Designing a minibinder against a cupin domain

How can a small helical protein grip a surface made mostly of loops? This site, on a cupin type-2 domain-containing protein from Desulfovibrio subterraneus, mixes proline and histidine rings with leucines, acidic side chains and exposed backbone. A binder must cover the nonpolar parts without stranding the polar ones. All structures and binding effects here are computed predictions; none comes from an experiment.

The target sequence is MLNNPFLNSHIALADADICCSEVSWNPHPAFTGVALRHMVTSGHTQGRFSIHLVRVDPGCVLETHNHPDNWEFHSVVSGSARCELDGRITEYAAGVCGVMPQGVAHKVVAGDDGVFILATFVPALL

The 84-residue binder starts as GRKPIKNKPFLEKAMAEIRASPDENENQVKWQLQYGMDIAYGWERGKVSEKQIEAARKVLEDVVKKYPDSFYAKVAKALLEDLQ

Structure prediction before any mutation:
Amino acid sequence: MLNNPFLNSHIALADADICCSEVSWNPHPAFTGVALRHMVTSGHTQGRFSIHLVRVDPGCVLETHNHPDNWEFHSVVSGSARCELDGRITEYAAGVCGVMPQGVAHKVVAGDDGVFILATFVPALL
Amino acid sequence: GRKPIKNKPFLEKAMAEIRASPDENENQVKWQLQYGMDIAYGWERGKVSEKQIEAARKVLEDVVKKYPDSFYAKVAKALLEDLQ
């Protein structure tokens, strides 16, 4: 939350830039207090991967789910959370990473200050 | 247990077309449909709860209400048929 360089930075593509501040927050379809900025999507990568900035508000939960056809990589940007990955618990803080294998259940419980996670999906989610 | 996806050929083709679309202003509805599709796959593979199915149905009903008569609504209706 406090130290999130991805809010106002940019993403360099081969022939253009994505301005992070212009990417809308999209509320998670099912989980209250969870929103994503879809930073890099299928159109940018020919479907090879997508990258999203995930915000989980203080005390909110990215509830247990999996992605049947995607691997997911978490890079914790700021804040804190508790990640449950198939029963294993990892304390998320800036610099901690998580690998979510395809089809494996995971859950993220945001700490008192919330959490920002940069999530990469292979292949692209969107 | 497990439930096959009756509309699978249509849904897989439709979701691929939706992901390939350059209209980035529609990312929310694309994500809503991808969420529904993931739950349908989960049900087919025996990895879904009743709570998840009901949440997906509500998400897909919102797509139908917000984008009536659209290709998105057509896809959402097909998913709703598979999630009943």
């Amino acid at each position: 939350m406090l130290n999130n360089p991805f809010l106002n930075s940019h993403i360099a593509l081969a022939d253009a830039d994505i301005c992070c501040s212009e990417v809308s927050w999209n509320p998670h379809p099912a989980f209250t207090g969870v929103a994503l900025r879809h930073m890099v999507t299928s159109g940018h990568t020919q479907g090879r991967f997508s990258i999203h900035l995930v915000r989980v508000d203080p005390g909110c939960v990215l509830e247990t789910h999996n992605h049947p056809d995607n691997w997911e990589f978490h890079s914790v940007v700021s804040g804190s959370a508790r990640c449950e990955l198939d029963g294993r618990i990892t304390e998320y803080a800036a610099g901690v990473c998580g690998v979510m294998p395809q089809g494996v259940a995971h859950k993220v419980v945001a700490g008192d200050d919330g959490v920002f996670i940069l999530a990469t999906f292979v292949p692209a989610l969107l | 247990g497990r439930k096959p996806i009756k509309n699978k050929p249509f849904l897989e083709k439709a979701m691929a077309e939706i992901r390939a679309s350059p209209d980035e202003n529609e990312n929310q509805v694309k994500w809503q449909l991808q969420y529904g599709m993931d739950i349908a796959y989960g049900w087919e593979r025996g990895k879904v709860s009743e709570k998840q199915i009901e949440a997906a149905r509500k998400v897909l009903e919102d797509v139908v209400k917000k984008y009536p008569d659209s290709f998105y609504a057509k896809v959402a209706k097909a998913l709703l048929e598979d999630l009943q």

Every mutation is in the binder, and each mutant is compared with its parent, the best design so far.

Should we worry about Arg19 to Ala with Trp31 to Leu? Arg19 rests on the target's Leu126, while Trp31 spans target residues Asn26 through Pro29, Leu36, His38 and Leu126. Yes, binding is predicted to worsen greatly. Ala19 only grazes the target's Ser42, and Leu31 keeps just Pro29. Lost packing is a plausible cause, though either mutation could be responsible.

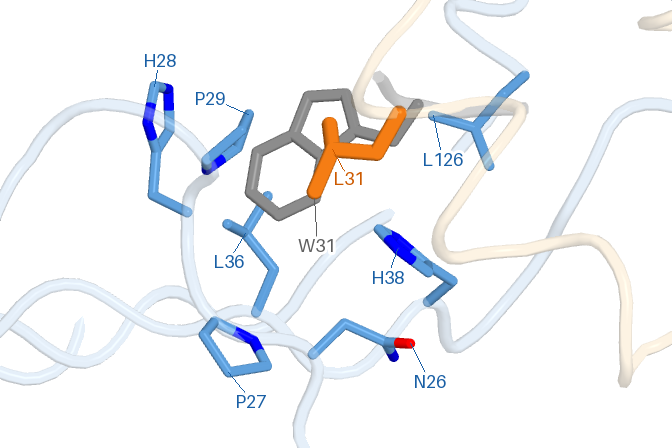
Trp31 to Leu near the target's Pro29, Leu36, His38 and Leu126, with the old side chain gray, the new one orange and target residues blue. In every panel, a dashed line is a polar contact in that particular model; the discussion ignores those that don't recur across predictions.

Which way, if any, do Glu24 to Asp, Gln28 to Leu and Lys30 to Tyr move binding? Glu24 has no steady partner, Gln28 touches the target's Asn26 and hydrogen-bonds to its Pro27 backbone, and Lys30 brushes its Leu126. Sharply downward, the prediction says. The mutant cannot be placed reliably on the target. Leucine cannot make Gln28's hydrogen bond, which may contribute.

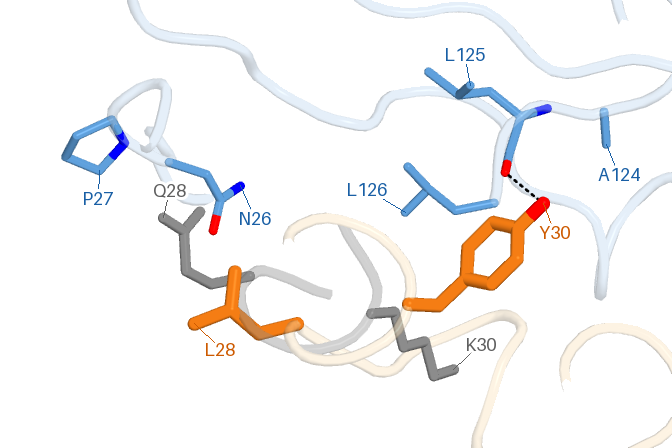
Lys30 to Tyr and Gln28 to Leu near the target's Asn26, Pro27 and Leu126.

Is Tyr35 to Val with Lys51 to Arg neutral? Tyr35 lies against the target's His28, Pro29 and Ala30, while Lys51 has no lasting contact. No, it is predicted to be detrimental. Arg51 gains a salt bridge to the target's Glu63, but Val35 reaches only Pro29. A short, branched side chain probably covers this loop less well than a ring.

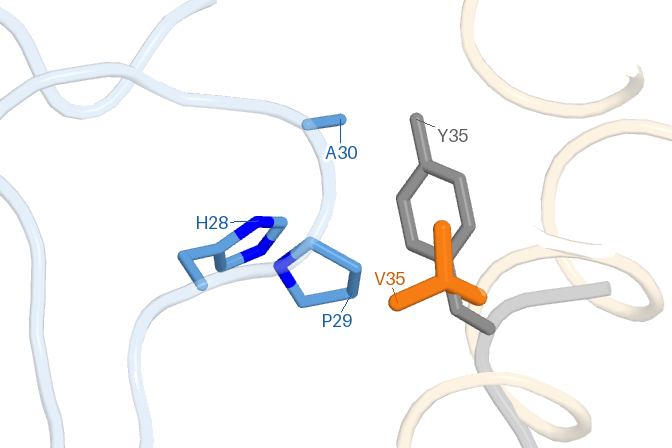
Tyr35 to Val beside the target's His28, Pro29 and Ala30.

Would the binder do better or worse after Asn27 to Leu and Tyr35 to Arg? Asn27 touches the target's His38, and Tyr35 covers its His28 to Ala30 stretch. Much worse, according to the model. No dependable bound arrangement emerges. Putting a flexible, charged chain against proline and alanine is a plausible culprit, though it is not tested alone.

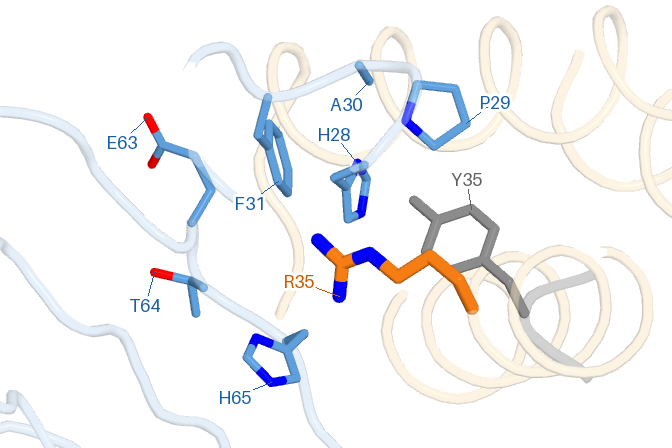
Tyr35 to Arg near the target's His28, Pro29 and Ala30.

Might Lys30 to Ala wreck binding? The lysine only skims the target's Leu126. No, predicted binding stays about the same. Alanine skims it too, suggesting that lysine's length and charge add little. The parent keeps Lys30.

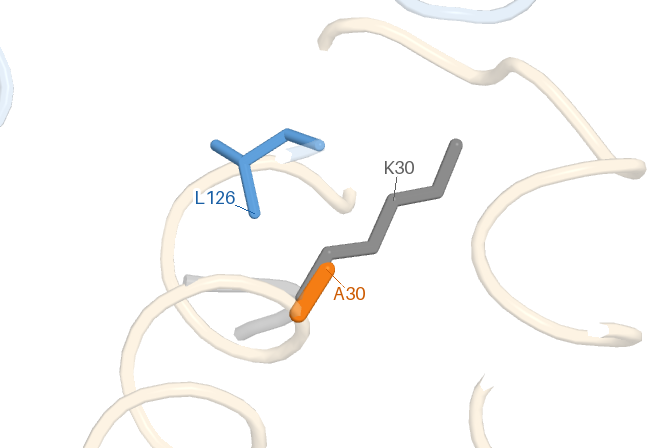
Lys30 to Ala beside the target's Leu126.

In what direction do Glu24 to Lys, Gln28 to His and Arg45 to His take binding? Glu24 is unpartnered, Gln28 bonds to the target's Pro27 backbone, and Arg45 bonds to its Pro68 backbone and pairs with its Asp69. Downward, by prediction. Lys24 gains a hydrogen bond to the target's His44, and the binder's Asn27 reaches Leu126. However, the new histidine at 28 merely packs and His45 loses touch, so the lost polar links probably outweigh the gains.

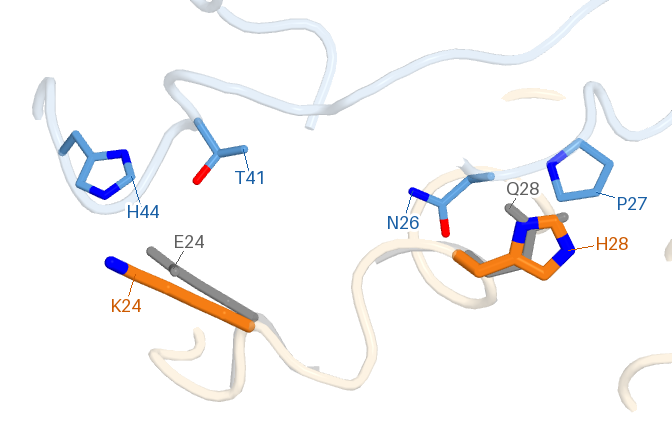
Gln28 to His and Glu24 to Lys near the target's Asn26, Pro27 and His44.

Is Trp31 to Leu with Tyr35 to Phe a neutral change? The two old rings flank the target's Pro29, with Trp31 extending to its Leu36, His38 and Leu126. No, the pair is predicted to be beneficial, and this mutant becomes the parent. Leu31 touches Pro29, His38 and Leu126, while Phe35 keeps tyrosine's partners. The binder's Arg19 and Asp38 gain hydrogen bonds to the target's Leu125 backbone and His67, respectively. The helix may settle differently, though neither mutation can claim the credit. Leu31's earlier setback evidently depended on its context.

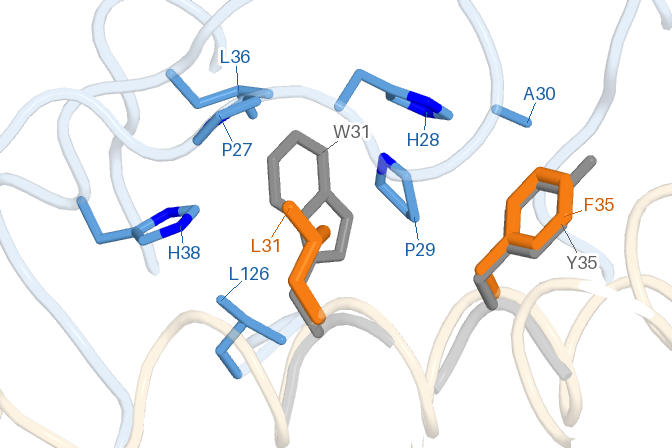
Trp31 to Leu and Tyr35 to Phe near the target's His28, Pro29, Ala30 and His38.

Does the binder grip more or less firmly after Leu31 to Glu? The leucine sits against the target's Pro29, His38 and Leu126. Neither, binding is expected to be similar. Glu31 gives up Leu126 but keeps the other two and hydrogen-bonds to His38, perhaps an even trade. Leu31 stays.

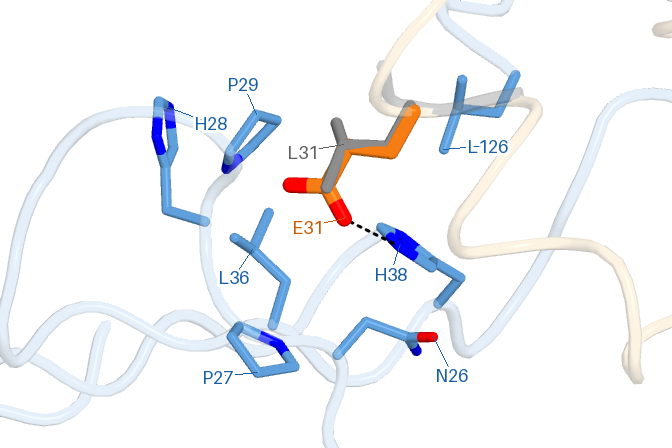
Leu31 to Glu near the target's Pro29, His38 and Leu126.

Is there reason to fear Glu24 to Asn, Tyr41 to Lys and Val59 to Met? Glu24 has no stable contact, Tyr41 leans on the target's Pro68, and Val59 on its Pro29. Yes, modelled binding declines. Lys41 forms a salt bridge with the target's Asp69, Met59 keeps Pro29, and Asn24 grazes the target's Thr41. But the binder's Glu12 nears the like-charged Asp69, Arg19 loses its hydrogen bond, and Leu31 leaves His38. These shifts may outweigh the new bridge.

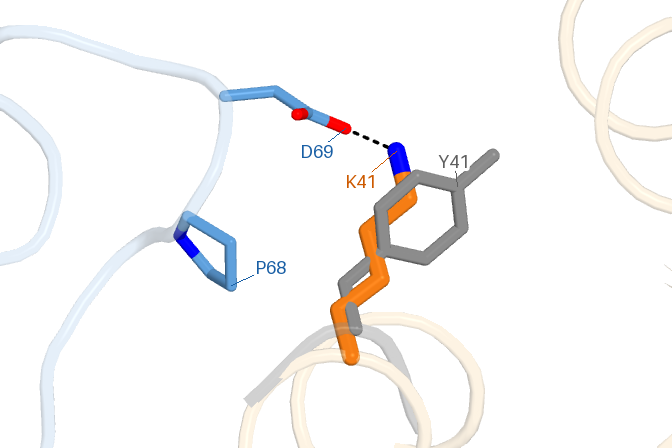
Tyr41 to Lys beside the target's Pro68 and Asp69.

Where does Arg19 to His move binding, if anywhere? The arginine bonds to the target's Leu125 backbone and packs against its Leu126. Downward, in the model. His19 keeps Leu126 and makes a backbone hydrogen bond with the target's Ser42, but the Leu125 bond goes and Leu31 slips off His38. Arginine's longer reach may suit this parent better.

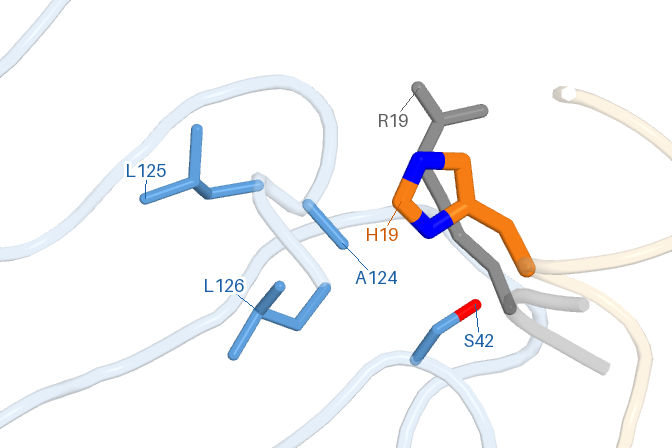
Arg19 to His near the target's Ser42, Leu125 and Leu126.

Is Gly42 to Asn neutral? The glycine hardly reaches the target's Pro68. No, it is predicted to help, and Asn42 is carried forward. Its amide hydrogen-bonds to the target's Asn66 and packs against Pro68, apparently using space that glycine leaves empty. The gain comes despite the loss of Arg19's hydrogen bond and Leu31's contact with His38, so neither seems essential.

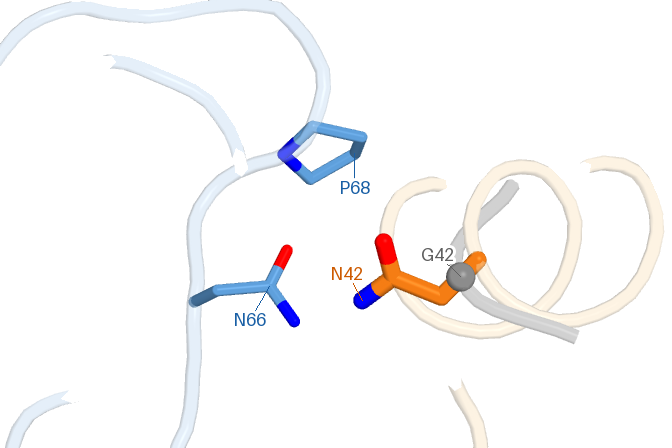
Gly42 to Asn beside the target's Asn66 and Pro68.

Would the binder hold on more tightly or more loosely after Asp38 to Arg? The aspartate hydrogen-bonds to the target's His67 and touches its Pro68. Far more loosely, the model predicts. Arg38 keeps both contacts, and Arg19 picks up the target's Leu125. However, Asn42 loses Pro68, and the binder's Lys47 and Gln52 lose hydrogen bonds to the target backbone at Gly103 and Thr64. The longer, oppositely charged side chain may dislodge its neighbors.

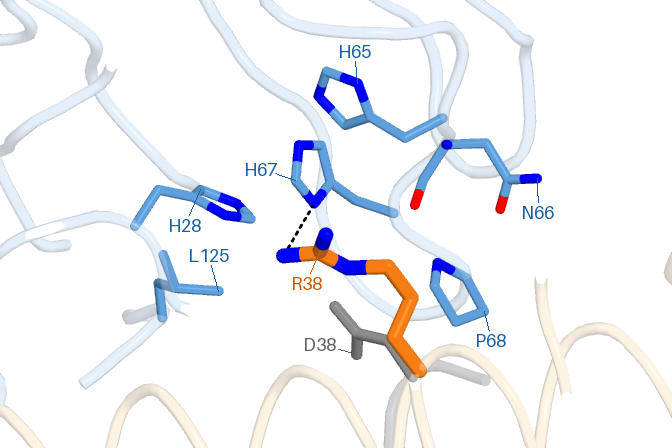
Asp38 to Arg near the target's Asn66, His67 and Pro68.

Should Glu24 to Tyr, Asp38 to Leu and Lys47 to His concern us? Glu24 brushes the target's His44, Asp38 bonds to its His67, and Lys47 to its Gly103 backbone. Yes, predicted binding falls steeply. Tyr24 and His47 find no steady partners, Leu38 packs on the target's His65 instead, and Asn42 and Arg45 each lose a link to Pro68. Unravelling this polar network probably explains the drop.

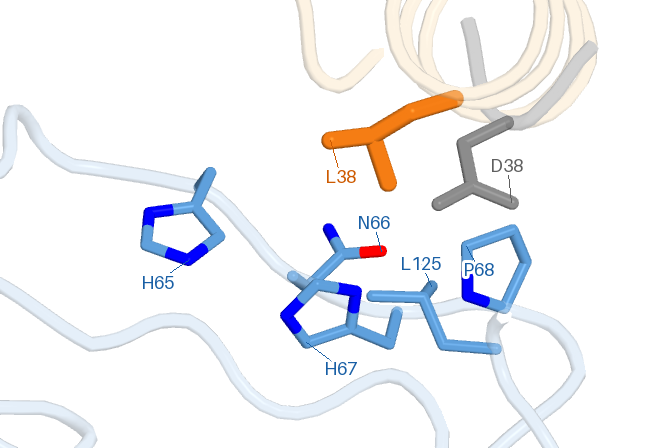
Asp38 to Leu near the target's His65, His67 and Pro68.

Which way does binding go with Asn27 to Leu, Leu31 to Phe and Tyr41 to Lys? Asn27 touches the target's His38, Leu31 its Pro29 and Leu126, and Tyr41 its Pro68. Upward, by prediction, and all three pass to the new parent. Leu27 covers the target's His38 and Thr41, Phe31 adds His28, Leu36 and His38 to leucine's partners, and Lys41 keeps Pro68 while pairing with Asp69. Arg19 lets go of Leu126. Broader packing and matched charges may both help, but their shares are unknown. Leu27 and Lys41 each appeared in a poorer mutant, a reminder that a group's result does not judge every member.

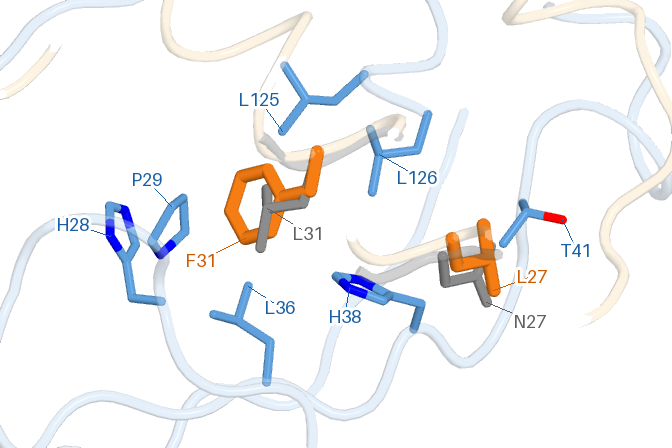
Leu31 to Phe and Asn27 to Leu near the target's His28, Pro29, Leu36, His38 and Thr41.

Is Asn42 to His a neutral swap? The asparagine bonds to both the side chain and backbone of the target's Asn66 and touches its Pro68. No, it is predicted to be highly detrimental. His42 still bonds to Asn66 but loses the backbone link and Pro68, while Gln52 loses the target's Thr64. The ring probably fits poorly where a compact amide fits well.

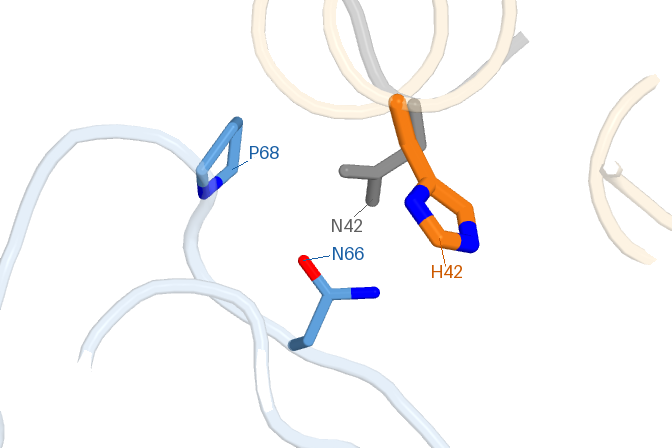
Asn42 to His beside the target's Asn66 and Pro68.

Does the binder fare better or worse after Gln34 to Tyr and Phe35 to His? Gln34 packs against the target's Leu125, and Phe35 against its His28, Pro29 and Ala30. Worse, the prediction suggests. Tyr34 only grazes Leu125 and Leu126, His35 loses His28, and the binder's Asp38 approaches the like-charged Asp69 of the target. Looser packing may be responsible.

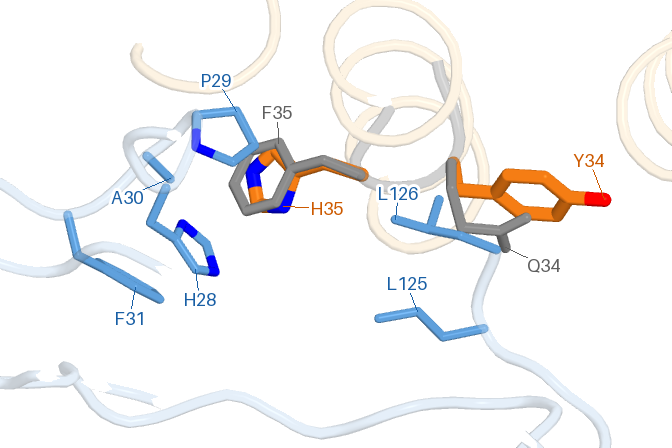
Phe35 to His and Gln34 to Tyr near the target's His28, Pro29, Ala30 and Leu125.

The best design overall carries Asn27 to Leu, Trp31 to Phe, Tyr35 to Phe, Tyr41 to Lys and Gly42 to Asn. It is predicted to bind far better than the starting design, with a confidently modelled interface.

Its sequence is GRKPIKNKPFLEKAMAEIRASPDENELQVKFQLQFGMDIAKNWERGKVSEKQIEAARKVLEDVVKKYPDSFYAKVAKALLEDLQ

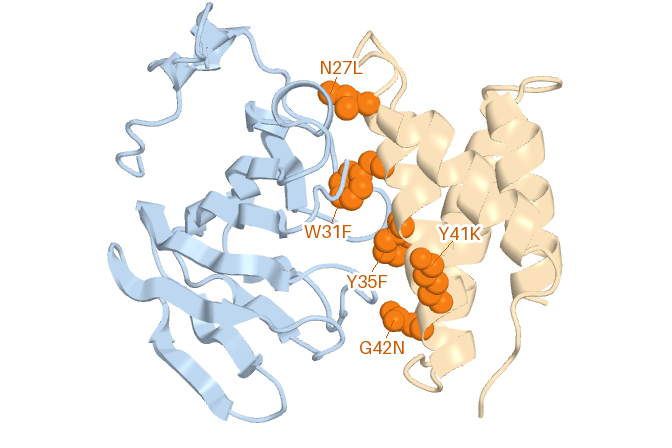
The whole final complex, with the target pale blue, the binder pale orange and side chains that differ from the start as orange spheres.

What, then, does this target want? The predictions favor a binder whose second helix offers two kinds of surface. One is largely nonpolar: Leu27, Phe31 and Phe35 cover the target's His28, Pro29, Ala30, Leu36, His38 and Leu126, with Gln28 bonding to the backbone alongside. Position 31 tolerates several side chains, whereas 35 appears to prefer a phenylalanine or tyrosine ring.

The other surface is polar and faces the target's Asn66 to Asp69 loop. It favors a short acid at binder position 38, a compact amide at 42 and positive charges at 41 and 45, with Lys47 and Gln52 reaching target backbone nearby. The clearest things to avoid, each tested alone, are arginine at 38 and histidine at 42, along with histidine at 19 in an earlier parent. Evidence from combined mutations also argues against valine, arginine or histidine at 35, and against giving up the hydrogen bonds of Gln28, Asp38, Arg45 and Lys47.